# Designing a minibinder against a cyanobacterial Dabb family protein

The starting design is a helical minibinder of 70 residues, and its target is a Dabb family protein from Cylindrospermum sp. FACHB-282.

Target sequence: MPQVQHVVLLSFKEEVTTEQITYLFGLLAELQQLIPGITHFSGGPNSSPEGLNQGYTHGFLMTFVSVEARDVYLPHPEHERVKAELNPCIEAVLVFDFDFKS

Starting binder: QSERDIARALDRLARVIARGENYDDALDELEYVVLDFLEENPEAINSPYIRSVIRLLIRMLERRARRQQQ

Folding the sequences together gives this model.
Amino acid sequence: MPQVQHVVLLSFKEEVTTEQITYLFGLLAELQQLIPGITHFSGGPNSSPEGLNQGYTHGFLMTFVSVEARDVYLPHPEHERVKAELNPCIEAVLVFDFDFKS
Amino acid sequence: QSERDIARALDRLARVIARGENYDDALDELEYVVLDFLEENPEAINSPYIRSVIRLLIRMLERRARRQQQ
């Protein structure tokens, strides 16, 4: 069964501090322990020197064991709790998912 | 109260999926709980959260139907 890479790029509102961003990424990372079917999480600030980030300053990658695991994650109550804190801080978001076999 | 039932059904469904088990019964439970909630709370159809759960149901029910068609 194919797994899913869930790629999310973010920019934050001007008033959001580095400490707040670190806190929010900590909440996202905790989802690995709270929602079944997440097999990997990593994220942080853009480190690409190419200037092709189109205004996105941060990103994360979350891996799901299956398409179904990604689907149920989206409305999962623990994900909703994190979104309630994350979404007010976001200026822009881009989401790109793709299936893969390992 | 009834929203907690949806949350519980979602979490059960997530656990069954993550274990690689057949999730048809957990999906049926989620569908039942959502439909029961909407019957008691018709305005909830406009809630972004409820709409996201409905989209999940549609996607998973469609996937099950394709499995049964070969």
């Amino acid at each position: 069964m194919p797994q899913v890479q869930h790629v999310v790029l973010l920019s934050f509102k001007e008033e959001v501090t580095t400490e707040q961003i670190t806190y929010l990424f900590g909440l996202l990372a905790e989802l690995q322990q709270l929602i079944p079917g997440i097999t990997h999480f990593s994220g942080g600030p853009n480190s690409s020197p190419e200037g092709l980030n189109q205004g996105y300053t941060h990103g994360f990658l979350m891996t799901f064991v299956s398409v179904e695991a990604r689907d149920v994650y989206l409305p999962h109550p623990e994900h909703e709790r994190v979104k309630a804190e994350l979404n007010p801080c976001i200026e822009a978001v881009l989401v790109f998912d793709f299936d893969f076999k390992s | 109260q009834s929203e907690r039932d949806i949350a519980r059904a979602l979490d059960r469904l997530a656990r069954v999926i993550a274990r690689g088990e057949n999730y048809d019964d957990a999906l049926d439970e989620l569908e039942y709980v959502v439909l029961d909630f909407l019957e008691e709370n018709p305005e909830a159809i406009n809630s972004p959260y409820i709409r996201s759960v409905i989209r999940l149901l549609i996607r998973m029910l469609e996937r099950r139907a394709r499995r049964q068609q070969q």

The binder rests its first and fourth helices against the target. The first runs past the target's Pro36, Val72, His76 and Pro77. The fourth lies along the target's Pro75 and the acidic Glu68 and Asp71, where the binder's Arg59 and Arg63 form salt bridges.

Every structure and every change in binding here comes from computation, with nothing measured. Each mutant is built from the best design so far, called the parent, and all substitutions are in the binder.

1. The first mutant is p.Leu10Tyr + p.Ala14Tyr + p.Leu56Lys. In the parent, Leu10 touches the target's Pro75 and Pro77, Ala14 its Pro36 and Val72, and Leu56 its Asp71, Val72 and Pro75. Mutant versus parent, predicted binding strongly favors the parent. The mutant finds no reliable placement on the target. Bulky rings and a new charge probably disrupt a snug nonpolar patch, though the blame cannot be divided among them.

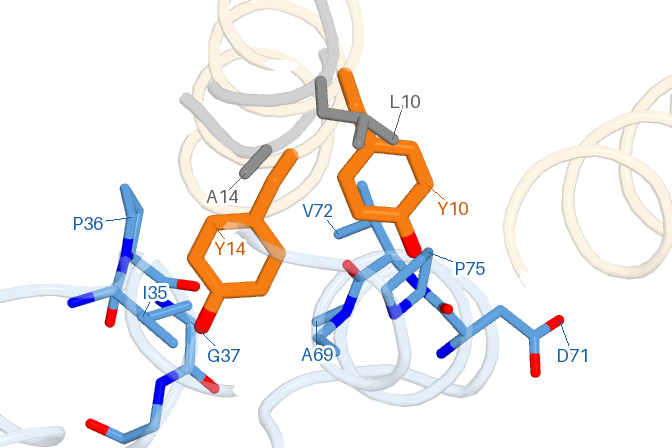
The p.Ala14Tyr and p.Leu10Tyr side chains laid onto the parent's pose near the target's Pro36, Val72 and Pro75, with old side chains gray, new ones orange and target residues blue. The close-ups each come from a single predicted structure, whose polar contacts are dashed; the text counts only contacts that most of the models share.

2. Next, p.Leu61Phe changes a fourth-helix residue with no steady target contact. With the parent as the baseline, predicted affinity stays about level. The phenylalanine does not engage the target either, which likely explains the tie. Elsewhere, the binder's Tyr49 slips off the target's Pro75 and its Arg63 nears the target's like-charged Arg70, at no evident cost.

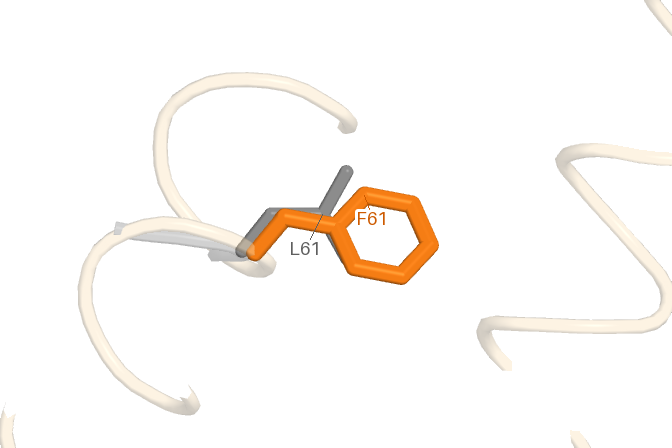
The p.Leu61Phe site, with no target residue near enough to draw.

3. The substitution p.Arg63Lys replaces an arginine that lies against the target's Glu68 and forms salt bridges with Glu68 and Asp71. This mutant is predicted to bind about as strongly as the parent. Lysine keeps the salt bridges while giving up the packing, so either long, positive side chain seems to suit this acidic spot.

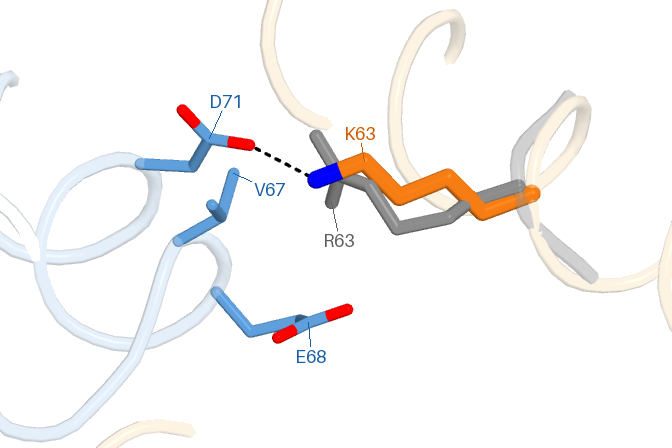
The p.Arg63Lys site beside the target's Val67, Glu68 and Asp71.

4. In p.Leu10Gln + p.Tyr23Ile + p.Arg63Glu, Leu10 starts against the target's Pro75 and Pro77, the loop residue Tyr23 against its Glu68, and Arg63 paired with its Glu68 and Asp71. Make these substitutions, and recognition of the target is expected to deteriorate. Gln10 still touches Pro77 and hydrogen bonds to the backbone of Pro75, but Ile23 and Glu63 lose their hold, and the binder's Tyr49 leaves Pro75. Charge repulsion at position 63 is a plausible contributor, though it is not isolated here.

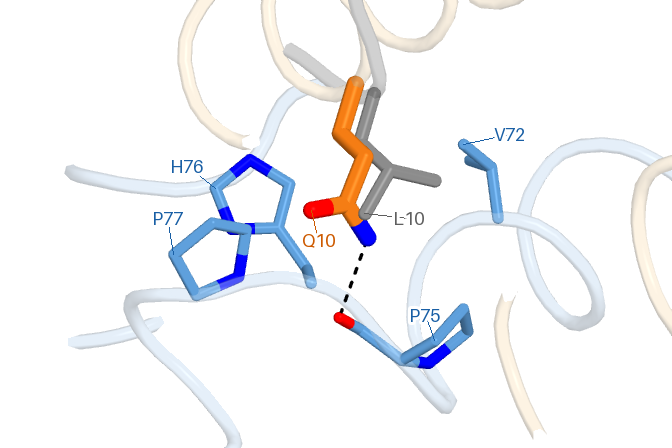
The p.Leu10Gln site with the target's Val72, Pro75, His76 and Pro77.

5. With p.Ala18Glu, a first-helix alanine touching the target's Pro36 becomes longer and acidic. Predictions suggest this would compromise binding. Glu18 keeps Pro36, reaches the target's Gly37 and hydrogen bonds to its backbone, so the contacts alone do not explain the loss. Perhaps pulling a carboxylate partly out of water costs more than the bond repays.

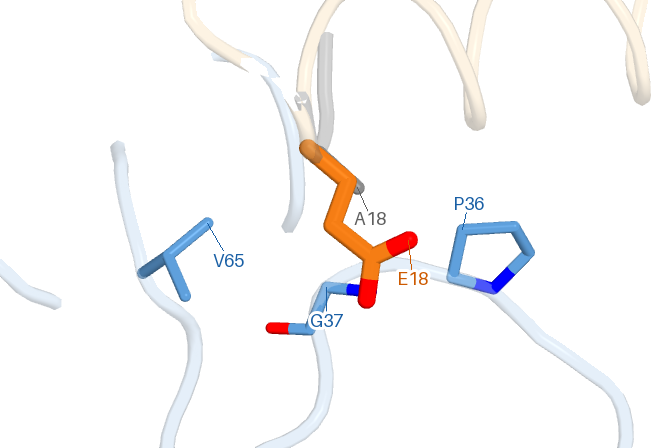
The p.Ala18Glu site near the target's Pro36, Gly37 and Val65.

6. The substitution p.Arg15Phe alters another residue that leans on the target's Pro36. Afterward, the modelled complex is about equally stable. Phenylalanine meets the same proline and gains nothing else, suggesting that neither the charge nor the ring matters much here.

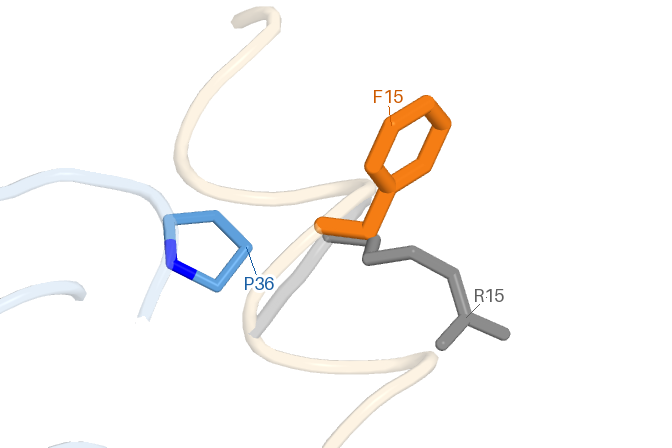
The p.Arg15Phe site next to the target's Pro36.

7. Now comes p.Leu13Val + p.Ile17Phe + p.Arg59Tyr. Leu13 touches the target's Val72, and Ile17 its Glu68, Ala69 and Val72, while Arg59 forms a salt bridge with its Asp71 close to its Arg70. In predicted binding, the parent has a large advantage. No dependable bound arrangement emerges for the mutant. Shortening one side chain and enlarging another may spoil the fit around Val72, but the arginine changes too, so the cause stays open.

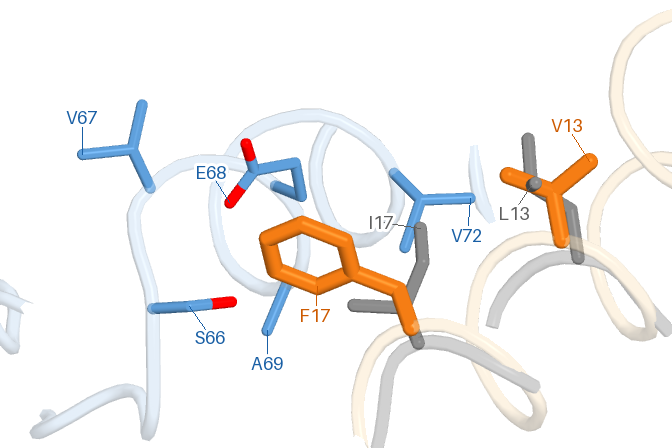
The p.Ile17Phe and p.Leu13Val side chains laid onto the parent's pose near the target's Glu68, Ala69 and Val72.

8. The mutant p.Ala14Ser + p.Ala18Phe + p.Arg59Asn changes Ala14, against the target's Pro36 and Val72, Ala18, against its Pro36, and Arg59, paired with its Asp71. Relative to the parent, predicted affinity falls sharply. Ser14 only grazes the target's Ile35, Pro36, Val72 and His76, and Asn59 merely brushes Asp71. Phe18 reaches the target's Pro36 and Gly37, while the binder's Arg15 loses Pro36. A polar hydroxyl and a large ring could be loosening the first helix's fit.

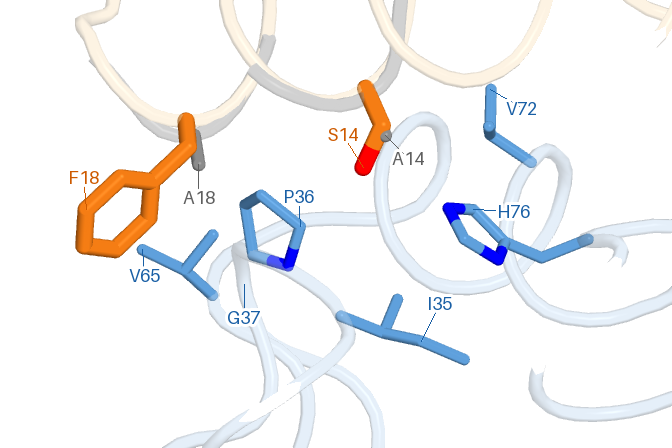
The p.Ala14Ser and p.Ala18Phe sites around the target's Pro36, Gly37, Val72 and His76.

9. On its own, p.Arg59Asn replaces the arginine that pairs with the target's Asp71 beside its Arg70. This binder is computed to bind about as well as the parent. Asn59 makes no steady contact, so losing the salt bridge may be offset by escaping Arg70's positive charge. That points toward positions 14 and 18 as the trouble in mutant 8, without separating them.

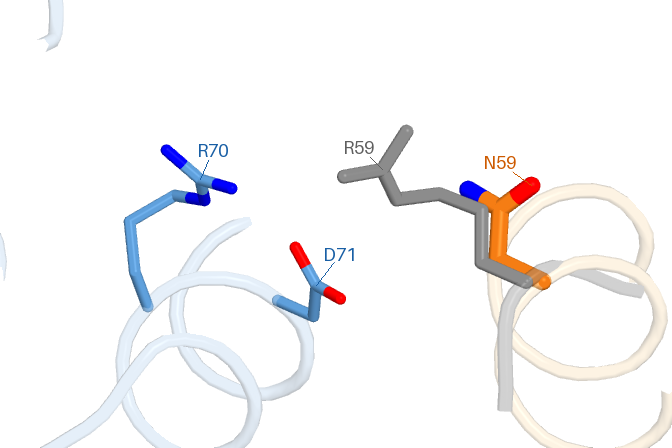
The p.Arg59Asn site facing the target's Arg70 and Asp71.

10. With p.Arg63Leu, a nonpolar residue replaces the arginine bridging the target's Glu68 and Asp71. Recognition of the target is predicted to weaken. Leucine still rests against Glu68 but cannot form salt bridges. Since lysine was tolerated, a polar tip that engages these acids seems to matter.

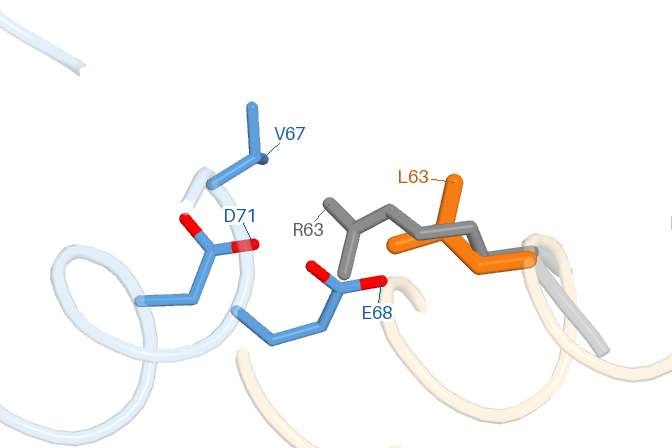
The p.Arg63Leu site with the target's Val67, Glu68 and Asp71.

11. The substitution p.Arg63Tyr puts an uncharged aromatic residue in place of that same partner of the target's Glu68 and Asp71. Binding would probably improve, according to the prediction. Tyr63 lies across the target's Val67, Glu68 and Asp71 and hydrogen bonds to Asp71. It appears to combine broader packing with the polar tip that leucine lacked. This mutant becomes the parent.

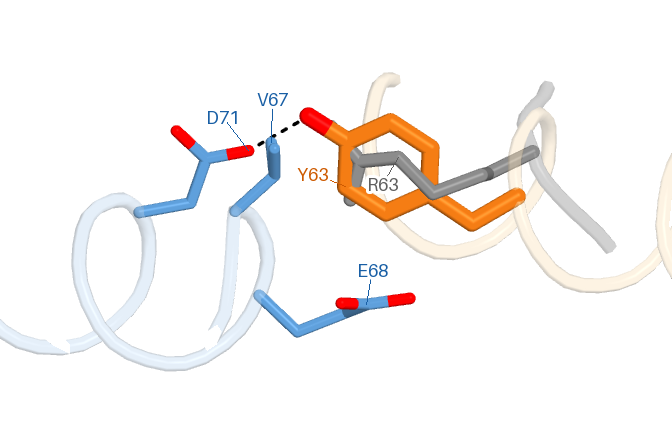
The p.Arg63Tyr site against the target's Val67, Glu68 and Asp71.

12. Next is p.Glu3Leu + p.Met60Phe + p.Tyr63Arg. Glu3 has no steady target contact, Met60 touches the target's Glu68, and Tyr63 covers its Val67, Glu68 and Asp71. Following these substitutions, the modelled complex is less stable. Leu3 stays clear of the target, and Phe60 meets Glu68 and Asp71. Arg63 touches Glu68 and pairs with Asp71 but misses Val67. Given mutant 11, giving up the tyrosine is the likeliest cause.

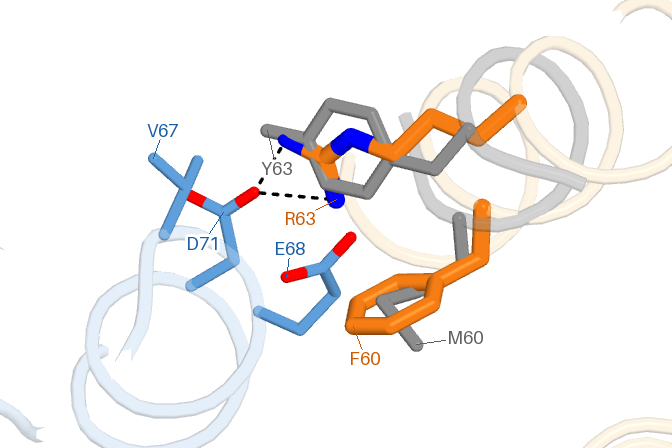
The p.Tyr63Arg and p.Met60Phe sites near the target's Val67, Glu68 and Asp71.

13. The substitution p.Asp11Tyr replaces a first-helix aspartate that hydrogen bonds to the target's His76. Against the parent, the predicted advantage goes to the mutant. Tyr11 spreads over the target's His76, Pro77 and Glu78 and hydrogen bonds to Glu78, while the binder's Tyr49 gains a hydrogen bond to the backbone of the target's Pro75. Once more, a ring with a hydroxyl seems well suited to a surface carrying an acid. This is the new parent.

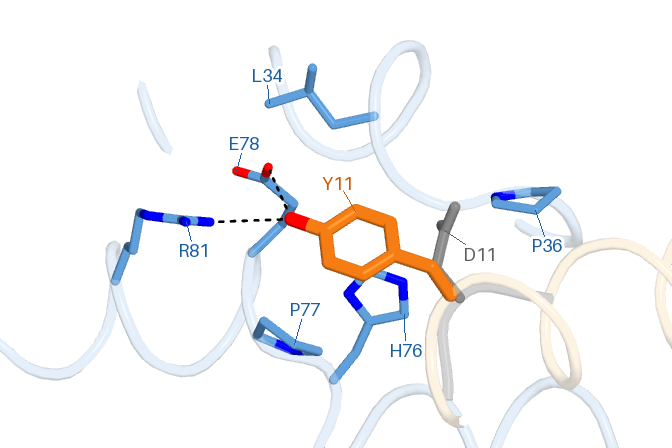
The p.Asp11Tyr site among the target's His76, Pro77, Glu78 and Arg81.

14. With p.Leu10Ala, the leucine against the target's Pro75 and Pro77 is trimmed to a methyl group. Predicted affinity drops far below the parent's baseline. The binder no longer settles into a trustworthy pose. Because nothing else changes, Leu10 looks like an anchor whose nonpolar shape fits the prolines, consistent with the losses in mutants carrying tyrosine or glutamine there.

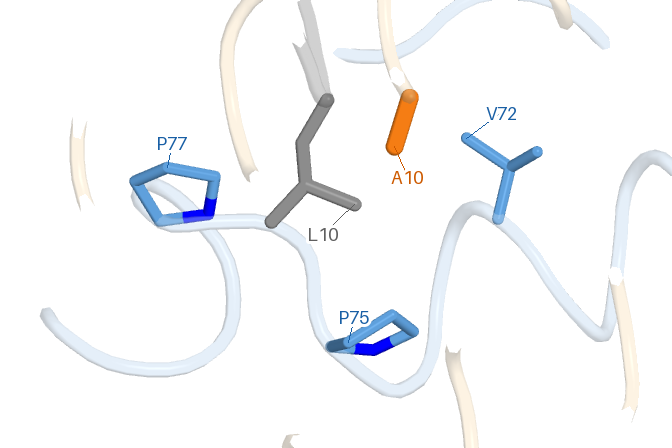
The p.Leu10Ala site near the target's Val72, Pro75 and Pro77.

15. The substitution p.Ile17Val shortens the residue touching the target's Glu68, Ala69 and Val72. The resulting binder is expected to hold the target about as tightly as the parent does. Val17 keeps Glu68 and Ala69 but lets go of Val72. A slightly smaller branched side chain apparently suffices, perhaps because other binder residues also cover that valine.

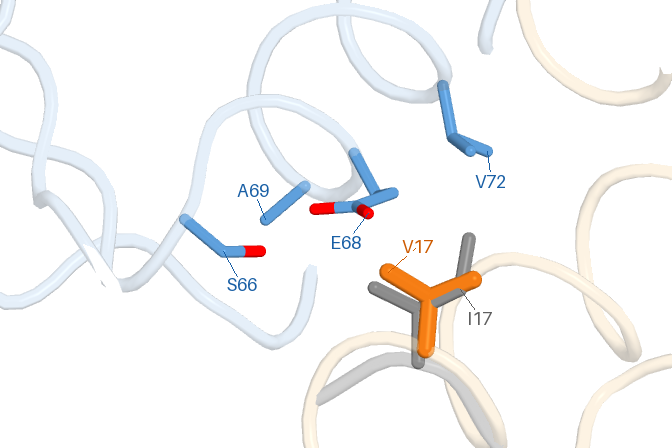
The p.Ile17Val site beside the target's Glu68, Ala69 and Val72.

16. In p.Ala7Glu + p.Met60Leu + p.Glu62Arg, Ala7 starts against the target's Pro77 and Met60 against its Glu68, while Glu62 has no steady partner on the target. With these in place, recognition is predicted to continue essentially unaltered. Glu7 and Leu60 keep their predecessors' contacts, Arg62 stays out of the interface, and the binder's Tyr23 picks up contact with Glu68. These positions seem permissive, although opposing effects could cancel.

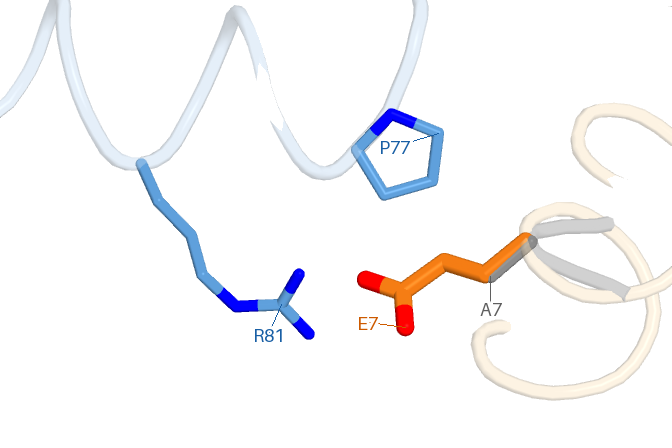
The p.Ala7Glu site near the target's Pro77 and Arg81.

17. The substitution p.Tyr63Glu swaps the ring that covers the target's Val67 and Glu68, and hydrogen bonds to its Asp71, for a carboxylate. In the prediction, binding would be severely compromised. Glu63 makes no steady contact, the pose shifts, and the binder's Tyr49 loses its hydrogen bond to the target's Pro75 backbone. The ring's packing is gone, and the neighboring target acids probably repel the new charge.

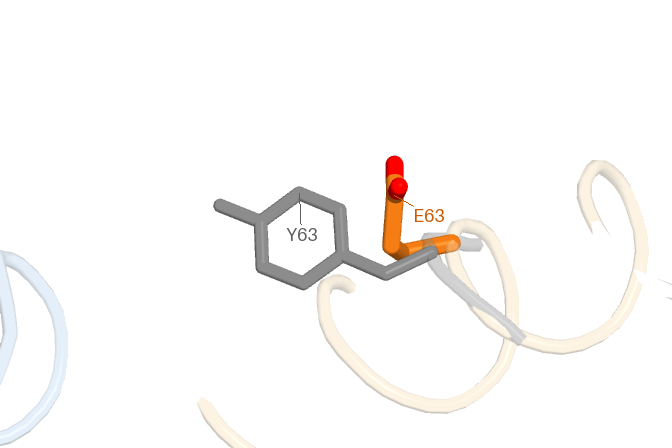
The p.Tyr63Glu site with the parent laid onto the mutant's pose and no target residue near enough to draw.

18. The mutant p.Arg12Asp + p.Tyr49Trp + p.Ile58Glu changes Arg12 and Ile58, neither in steady contact with the target, and Tyr49, which touches the target's Pro75 and Glu80 and hydrogen bonds to the Pro75 backbone. The modelled complex comes out more stable. Trp49 keeps those interactions, Asp12 and Glu58 stay off the target, and the binder's Tyr23 now touches and hydrogen bonds to the target's Glu68. The larger ring may cover Pro75 better, or the other changes may act indirectly, so no single substitution earns the credit. All are carried forward.

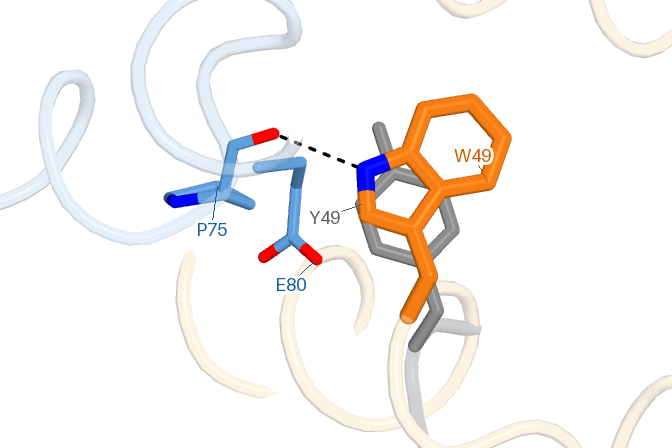
The p.Tyr49Trp site against the target's Pro75 and Glu80.

The best design overall is mutant 18, which differs from the start by p.Asp11Tyr + p.Arg12Asp + p.Tyr49Trp + p.Ile58Glu + p.Arg63Tyr. It is predicted to bind far better than the starting design, with a confidently modelled interface. In this complex, the binder's Tyr11 also hydrogen bonds to the target's Arg81, and its Val53 touches the target's Pro75.

Final binder: QSERDIARALYDLARVIARGENYDDALDELEYVVLDFLEENPEAINSPWIRSVIRLLERMLEYRARRQQQ

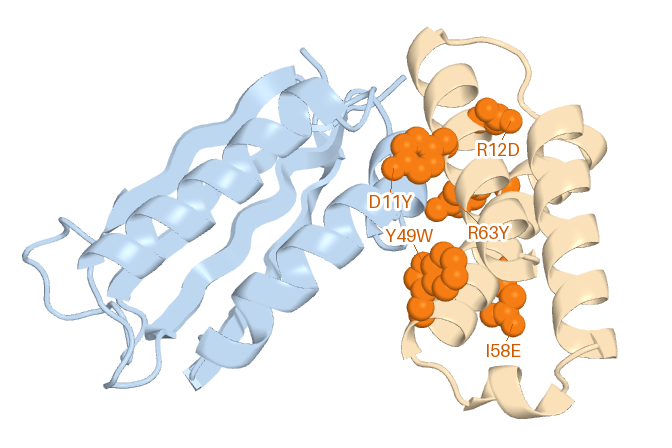
The whole final complex, with the target pale blue, the binder pale orange and the side chains that differ from the start as orange spheres.

What does this target want from a binder? The predictions favor a close nonpolar fit over its Pro36, Val72, Pro75 and Pro77. On the binder, that means leucine at position 10, alanine at 18, and isoleucine or valine at 17. Leu13, Ala14 and Leu56 also look worth keeping, though they were changed only in combination.

Around that core, the predictions favor aromatic side chains that can also hydrogen bond: tyrosine at binder position 63 for the target's Val67, Glu68 and Asp71, and tyrosine at 11 for its His76, Pro77 and Glu78. The binder's Trp49 at the target's Pro75 and its Tyr23 at the target's Glu68 fit the same pattern, with less direct evidence. Binder positions 15, 59 and 61 tolerate the swaps tried, as do 7, 60 and 62 when changed together.

The predictions argue against shrinking the binder's Leu10, placing glutamate at 18, or crowding the core with large rings or polar groups. At position 63, facing the target's acids, they disfavor a purely nonpolar leucine and, above all, a negative charge.